Target, a GIY-YIG domain-containing protein: MVTEPKNTRKWFVYIVETKFGHWYTGITTDVAKRLEAHSSGTGAKNLKGKGPLTLIFSHPVGDKSEASKLEWQIKKLSKTQKIQLVQSKGQSSNATIKSLMKLTTC

Starting nanobody, numbered sequentially along the chain: EVQLVESGGGLVQPGGSLRLSCAASGFTFSYNAMSWVRQAPGKGLEWIGRINVVGNTHYNPSLKSLVTISRDNSKNTLYLQMNSLRAEDTATYYCAKGSPKGGNPYGPDGLDYWGQGTTVTVSS

Modelled complex:
Amino acid sequence: MVTEPKNTRKWFVYIVETKFGHWYTGITTDVAKRLEAHSSGTGAKNLKGKGPLTLIFSHPVGDKSEASKLEWQIKKLSKTQKIQLVQSKGQSSNATIKSLMKLTTC
Amino acid sequence: EVQLVESGGGLVQPGGSLRLSCAASGFTFSYNAMSWVRQAPGKGLEWIGRINVVGNTHYNPSLKSLVTISRDNSKNTLYLQMNSLRAEDTATYYCAKGSPKGGNPYGPDGLDYWGQGTTVTVSS
Repeated sequence: MVTEPKNTRKWFVYIVETKFGHWYTGITTDVAKRLEAHSSGTGAKNLKGKGPLTLIFSHPVGDKSEASKLEWQIKKLSKTQKIQLVQSKGQSSNATIKSLMKLTTC
Repeated sequence: EVQLVESGGGLVQPGGSLRLSCAASGFTFSYNAMSWVRQAPGKGLEWIGRINVVGNTHYNPSLKSLVTISRDNSKNTLYLQMNSLRAEDTATYYCAKGSPKGGNPYGPDGLDYWGQGTTVTVSS
């Protein structure tokens, strides 16, 4: 069995807020680098020209597949549910993320 | 029945400091981004800054060194700290609630409810 030679990095889910108060959910292995790309205009097209961007949430997830599924679950949340997520602290955010991840494995 | 009530305005000397408060009711304060806007006599609205639901702030670049916005979600209160005040800072200061959809904070699309304002006069 031969796998790709790579350092298996933990993926993060993150949420940024634009200057207009709009929220964008994404995934990455390096949140700081991804935000820099968004701010310089090389990131997501729907964020172009909407800086400054503010990181309002990030959470480690796992591999890319797990992160992508979680990203989809978070995007389906209502704004109120996203607010509750981003305002949660340590243990509460971990519990919420774990609950959403269980939905993705079903 | 959203209500926003500003207080703490008054007369202050140049170089002075002042802290304005905004008491909020009739909505879930902690779920809403909040803004401060001012209007000098005979002038248009000037956006001061915004604080989001996690406490991050963005300021008008021309005012960034003079102001600090904070919030206390347990007291449903928004604050504006102003320092090194100048005569040009004489204005009515408004607290405003952000729209659920977001938008330009200087216009109606970005701010859906406004307080009555509190007047700050900077004069020697």

All structures and binding changes here are computed predictions, not measurements.

## Design 1

S30N and G102M alter two binder loops. Ser30 in CDR1 hydrogen-bonds through its backbone to target Gln87, while Gly102 in CDR3 grazes target Phe20 and His22. Predicted binding is weaker than for the starting nanobody, which remains the template. The variant cannot be placed reliably on the target, so contacts do not explain the loss.

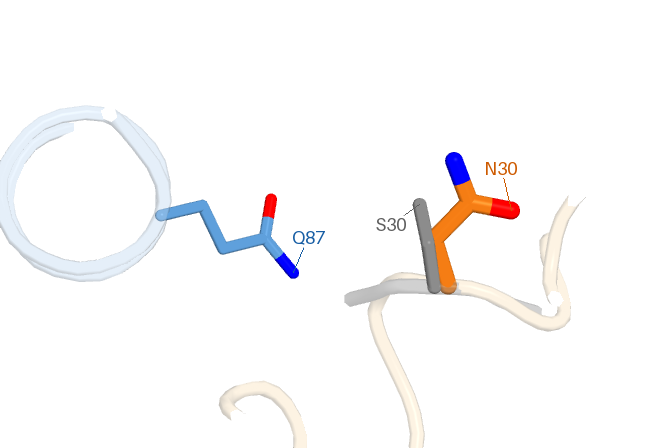
S30N beside target Gln87, with the old side chain in gray, the new one in orange and target residues in blue. Dashes in these pictures mark polar contacts in a single prediction; the text follows the consensus of the predictions, so the two can differ.

## Design 2

N52Y replaces an asparagine that hydrogen-bonds to and rests against target Glu17. G103M and N104I change a glycine that pairs backbones with target Phe20 and a neighbor that brushes the same residue. The set is expected to reduce affinity. No dependable complex emerges, but bulkier side chains may crowd the two hydrogen bonds.

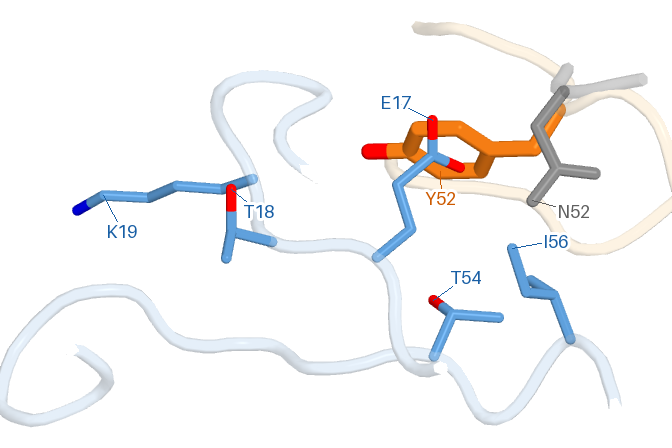
N52Y among target Glu17, Thr18, Lys19, Thr54 and Ile56.

## Design 3

In CDR2, N56I replaces a residue lying against target Thr54, and in CDR3, G98N changes one with no lasting target contact. Predicted binding is stronger, and this design becomes the template. Binder Ile56 still meets Thr54, Asn98 makes no steady contact, and binder Arg50 gains a hydrogen bond to the backbone of target Lys19. Isoleucine may suit the threonine methyl group better, although Asn98 could also help by shaping its loop.

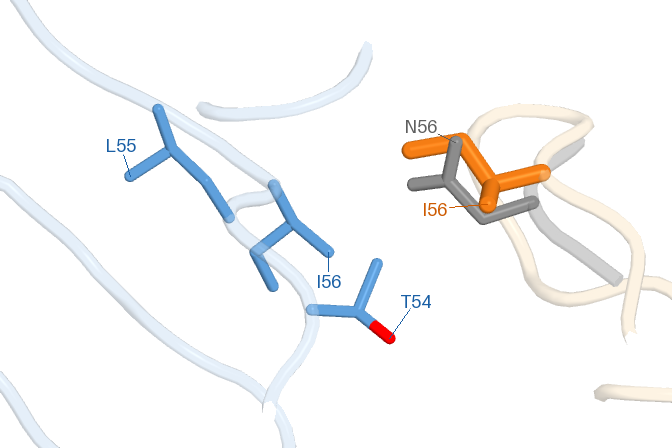
N56I beside target Thr54, Leu55 and Ile56.

## Design 4

This design combines Y31S, V53M and H58L. Binder Tyr31 contacts target Ile83 and hydrogen-bonds to Gln84, Val53 sits against target Trp23 with its backbone bonded to Gln87, and His58 hydrogen-bonds to target Thr54. The predicted effect is strongly negative, and the binding geometry is uncertain. Serine lacks tyrosine's reach and a leucine side chain cannot hydrogen-bond, so several contacts may fail together.

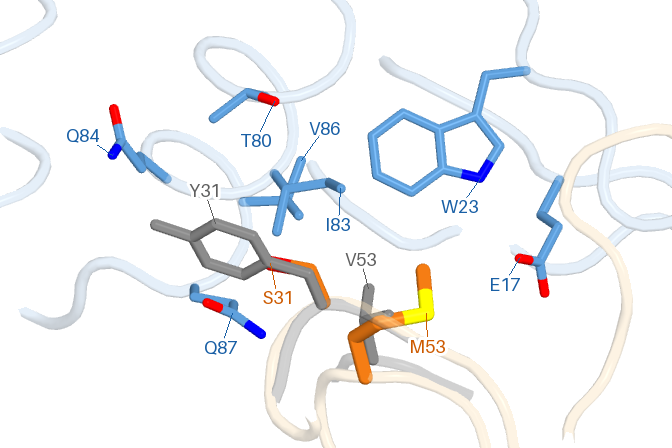
V53M and Y31S, laid onto the template's pose, near target Trp23, Ile83, Gln84 and Gln87.

## Design 5

V53L lengthens the side chain facing target Trp23, K101L replaces a lysine that skims target His22, and G103Q replaces the glycine bonded to target Phe20. Together they are predicted to diminish binding sharply. With no reliable structure, the cause is tentative: leucine may fit the valine's site poorly, or the CDR3 backbone may need glycine's flexibility.

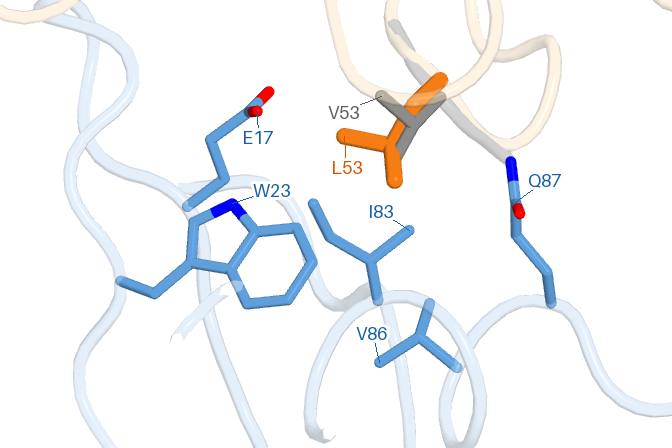
V53L with target Glu17, Trp23, Ile83, Val86 and Gln87.

## Design 6

V53A and H58G trim the binder side chains that meet target Trp23 and Thr54, respectively. Predicted binding is much weaker, and no convincing arrangement of the two proteins results. Giving up nonpolar contact and a hydrogen bond at once plausibly loosens CDR2's hold.

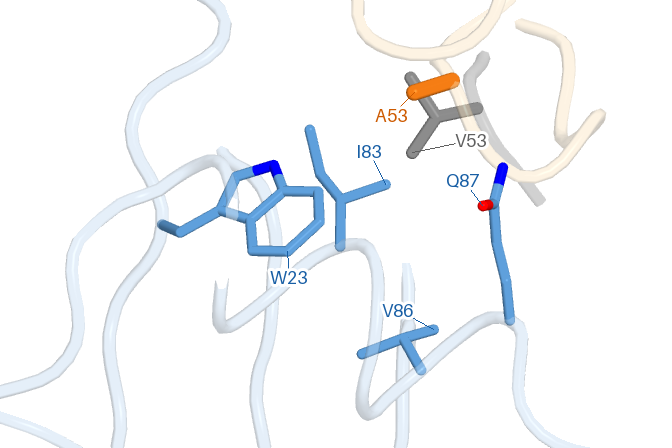
V53A facing target Trp23, Ile83, Val86 and Gln87.

## Design 7

R50Q and K101S remove two positive charges from the binder. Arg50 hydrogen-bonds to the backbone of target Lys19, and Lys101 lightly touches target His22. The pair is predicted to be harmless but brings no gain, so the template is unchanged. Gln50 has no persistent contact, whereas Ser101 forms a backbone hydrogen bond to His22. One bond may offset the other, or neither may contribute much.

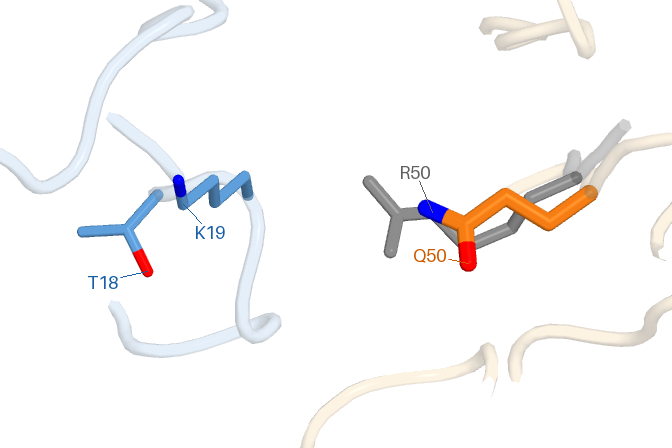
R50Q near target Thr18 and Lys19.

## Design 8

Y31I replaces the tyrosine that meets target Ile83 and Gln84, and G102S adds a side chain at the fringe of target Phe20 and His22. The combination is expected to reduce affinity greatly. Its contacts cannot be assigned with confidence. Isoleucine is hydrophobic but cannot reproduce the tyrosine's hydrogen bond, and serine may separately restrict the CDR3 loop.

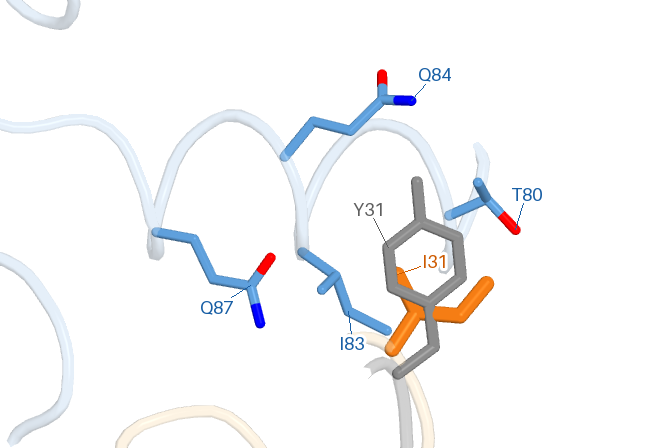
Y31I against target Thr80, Ile83, Gln84 and Gln87.

## Design 9

R50Q again replaces the arginine bonded to target Lys19, now with I56P at the binder residue resting on target Thr54. This pairing is predicted to be very harmful and yields no trustworthy complex. Because R50Q is tolerated in design 7, proline is the likelier cause, perhaps because its constrained backbone distorts CDR2.

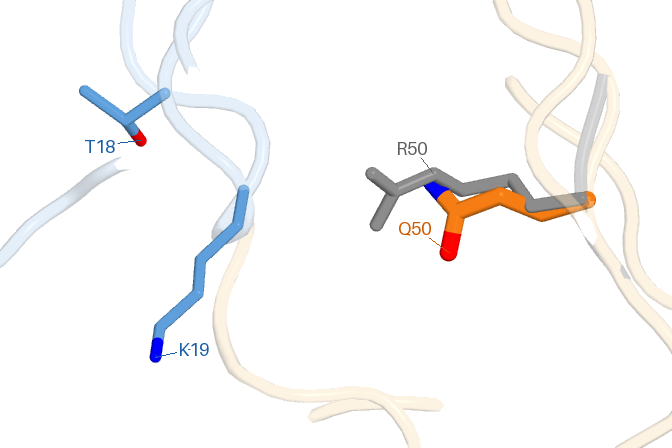
R50Q, laid onto the template's pose, near target Thr18 and Lys19.

## Design 10

I56V shortens the binder side chain on target Thr54, while K101M replaces the lysine at the edge of target His22. Predicted binding is far weaker. The nanobody's placement is unresolved, leaving unexplained why such modest replacements cost so much.

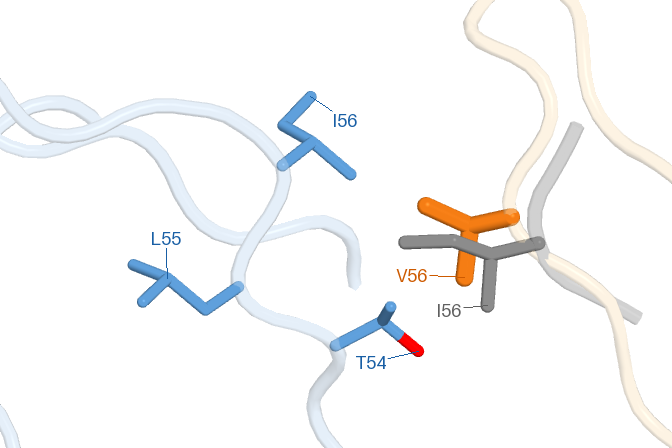
I56V beside target Thr54, Leu55 and Ile56.

## Design 11

V53I adds one carbon to the valine on target Trp23, and K101R keeps the positive charge near target His22. The predicted effect is strongly negative, with no credible binding geometry. Methionine, leucine, alanine and isoleucine at binder position 53 all accompany large losses. This suggests a site closely matched to valine, though none of them is tested alone.

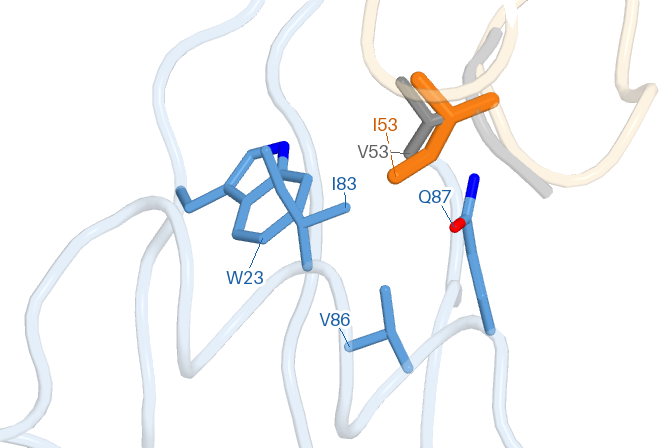
V53I facing target Trp23, Ile83, Val86 and Gln87.

## Design 12

H58N replaces the histidine hydrogen-bonded to target Thr54, and P105I replaces a CDR3 proline with no stable target contact. The pair is predicted to boost binding, and both replacements enter the template.

Binder Ile105 forms a backbone-to-backbone hydrogen bond with target Lys19 and lies against Lys19 and Phe20. Binder Tyr106 now meets target Lys19 and Pro52, and binder Ile56 reaches the target's own Ile56. Meanwhile, Asn58 only grazes Thr54, and binder Arg50 loses its bond to Lys19. The gain probably arises at position 105, where isoleucine offers both a branched nonpolar side chain and the backbone NH that proline lacks.

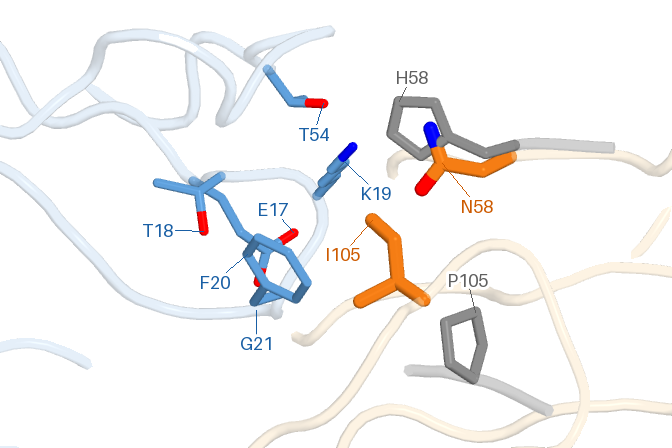
P105I and H58N with target Glu17 through Gly21 and Thr54.

## Design 13

N58H restores histidine where asparagine only skims target Thr54, while G55S and P108L change binder residues without steady target contacts. These replacements are expected to enhance affinity, and all three carry forward into the template. His58 both hydrogen-bonds to Thr54 and rests against it, whereas Ser55 and Leu108 gain no lasting contact. The histidine ring's greater reach is the simplest explanation, but indirect effects on loop shape remain possible.

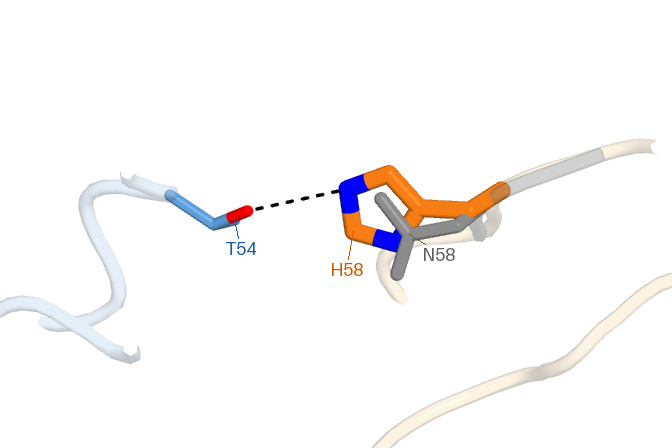
N58H beside target Thr54.

## Design 14

S30F and Y31R act where CDR1 meets a target helix. Binder Ser30 bonds through its backbone to target Gln87, and Tyr31 covers target Thr80 and Ile83 while hydrogen-bonding to Gln84. Predicted binding is weaker. Phe30 merely brushes Ile83, and Arg31 contacts Ile83 and hydrogen-bonds to Thr80. Binder Val53 and Asn104 gain contacts with target Ile83 and Phe20, respectively, but these apparently do not repay the lost bonds to the two glutamines.

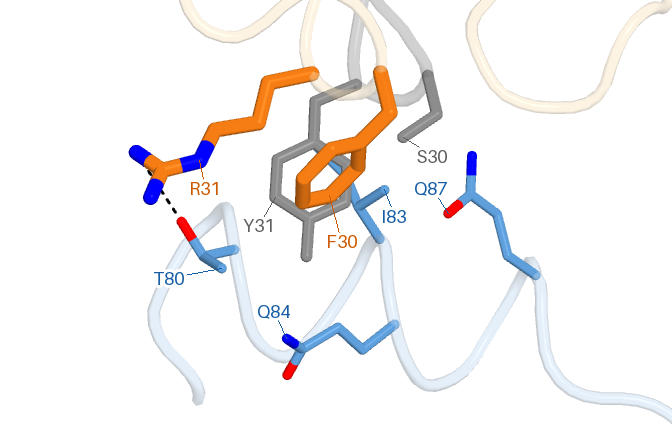
Y31R and S30F along target Thr80, Ile83, Gln84 and Gln87.

## Design 15

R50Y replaces an arginine that, in this template, forms a salt bridge with target Glu17. G103W replaces the glycine paired with the backbone of target Phe20. The predicted effect is negative. Tyr50 hydrogen-bonds to Glu17, Trp103 makes only glancing contact with target Lys19 and Phe20, and binder Lys101 loses a backbone hydrogen bond to target His22. The indole may displace CDR3, and losing the charge pair may add to the cost.

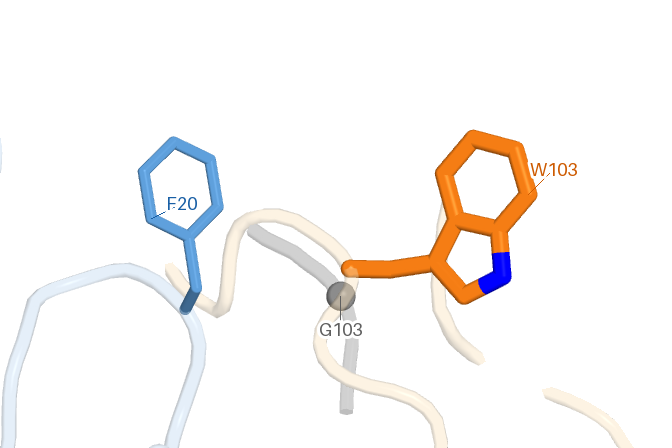
G103W next to target Phe20.

## Design 16

R50N and N52Y change both binder partners of target Glu17, the salt-bridging arginine and the hydrogen-bonding asparagine. They are predicted to diminish binding severely, and the complex is too uncertain to inspect. As in design 2, tyrosine may be too large for position 52, and the short, neutral Asn50 is unlikely to compensate.

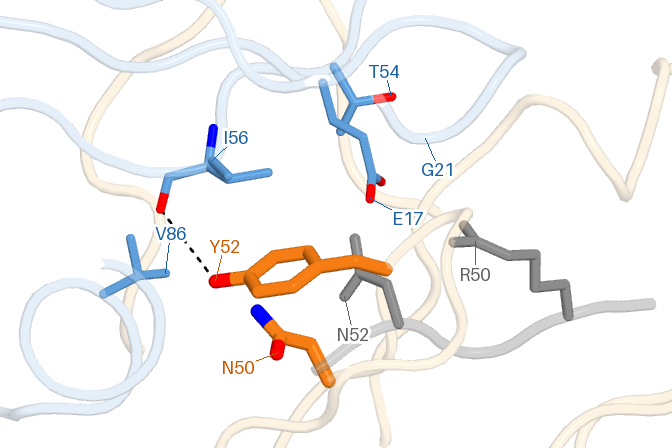
N52Y and R50N among target Glu17, Gly21, Thr54, Ile56 and Val86.

## Design 17

N104D changes a residue in faint contact with target Lys19 and Phe20. I105P replaces the isoleucine that lies against both and bonds to the Lys19 backbone. The pair is predicted to be harmful. Asp104 settles against Phe20, but Pro105 scarcely reaches Lys19, and binder Tyr106 leaves target Lys19 and Pro52. Binder Arg50 trades its salt bridge with target Glu17 for a bond to the Lys19 backbone. This undoes much of what design 12 gains, consistent with proline's missing NH.

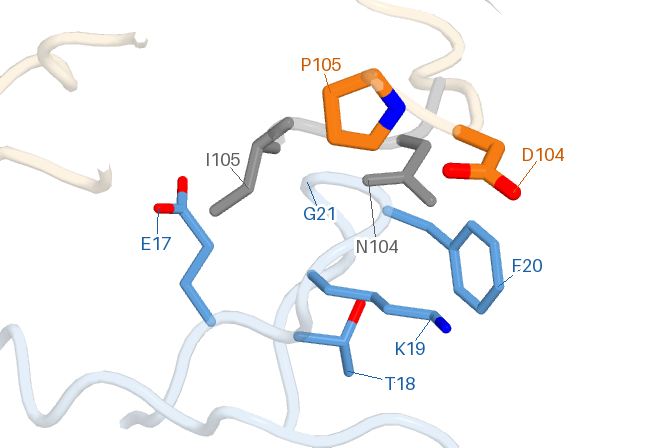
I105P and N104D beside target Glu17 through Gly21.

## Design 18

N104D and I105P are repeated at the positions facing target Lys19 and Phe20, together with N98G at a residue lacking steady target contact. Predicted binding is again weaker than the template's. Asp104 rests on Phe20, but the backbone bond at position 105, the Tyr106 contacts and the Arg50 salt bridge disappear as before. Gly98 gains no contact, so the shared replacements probably account for the loss.

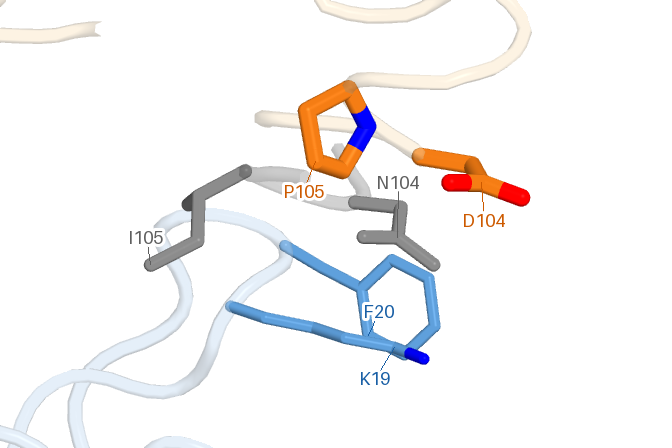
I105P and N104D near target Lys19 and Phe20, with the template laid onto the new pose.

## Design 19

H58N replaces the histidine engaging target Thr54, and I105V shortens the isoleucine spanning target Lys19 and Phe20. The design is expected to reduce affinity. Val105 keeps its backbone bond and contact with Lys19 but no longer lies against Phe20. Asn58 loses hold of Thr54, and binder Tyr106 loses its Lys19 contact. Side-chain reach may therefore matter at both positions, although their contributions cannot be separated.

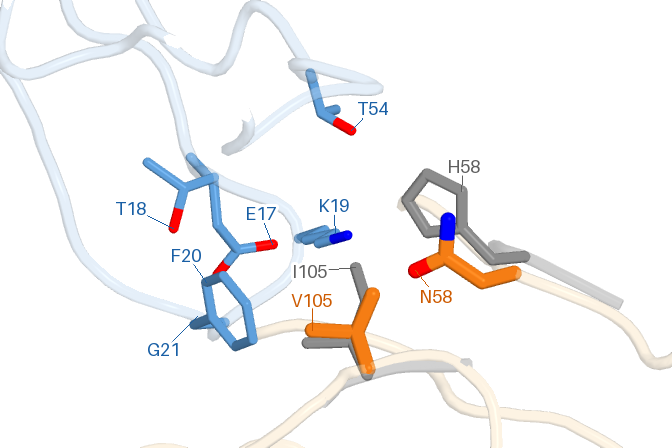
I105V and H58N with target Glu17 through Gly21 and Thr54.

## Final design and target preferences

Design 13 is the best overall, with far stronger predicted binding than the starting nanobody and a moderately confident modelled interface. It differs from the start by G55S, N56I, G98N, P105I and P108L.

Final sequence: EVQLVESGGGLVQPGGSLRLSCAASGFTFSYNAMSWVRQAPGKGLEWIGRINVVSITHYNPSLKSLVTISRDNSKNTLYLQMNSLRAEDTATYYCAKNSPKGGNIYGLDGLDYWGQGTTVTVSS

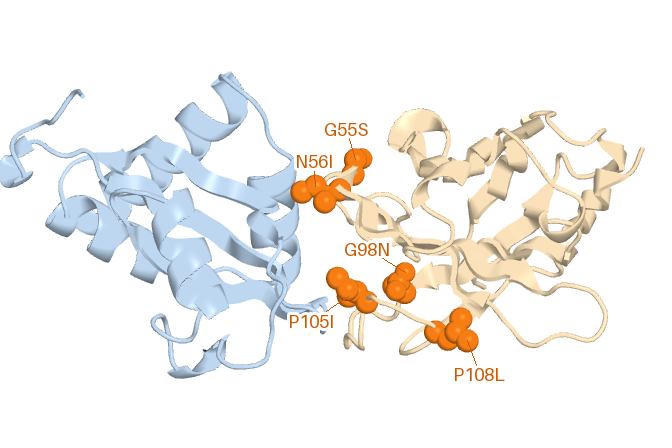
The whole final complex, with the target in pale blue, the binder in pale orange and side chains that differ from the start as orange spheres.

The predictions favor a binder that engages three parts of this target. Along the target helix, they favor an aromatic, hydrogen-bonding Tyr31 against Thr80, Ile83 and Gln84, with backbone bonds from binder Ser30 and Val53 to target Gln87.

On the target strands, they favor closely sized nonpolar side chains: Val53 on target Trp23, Val54 on target Ile56 and nearby helical Val86, and binder Ile56 on target Thr54 and Ile56. Polar partners flank these, with His58 bonded to target Thr54, and Asn52 and Arg50 to target Glu17, though an earlier template tolerates losing the arginine.

At the target's Lys19–Phe20 loop, they favor backbone pairing through a flexible Gly103 and through Ile105, which combines a free NH with hydrophobic reach. Binder Tyr106 adds contact with target Lys19 and Pro52.

The predictions disfavor proline at binder position 56 or 105, bulky residues at 52 or 103, resizing Val53, and replacing Tyr31. Because every design changes several residues, these preferences are inferred from combinations.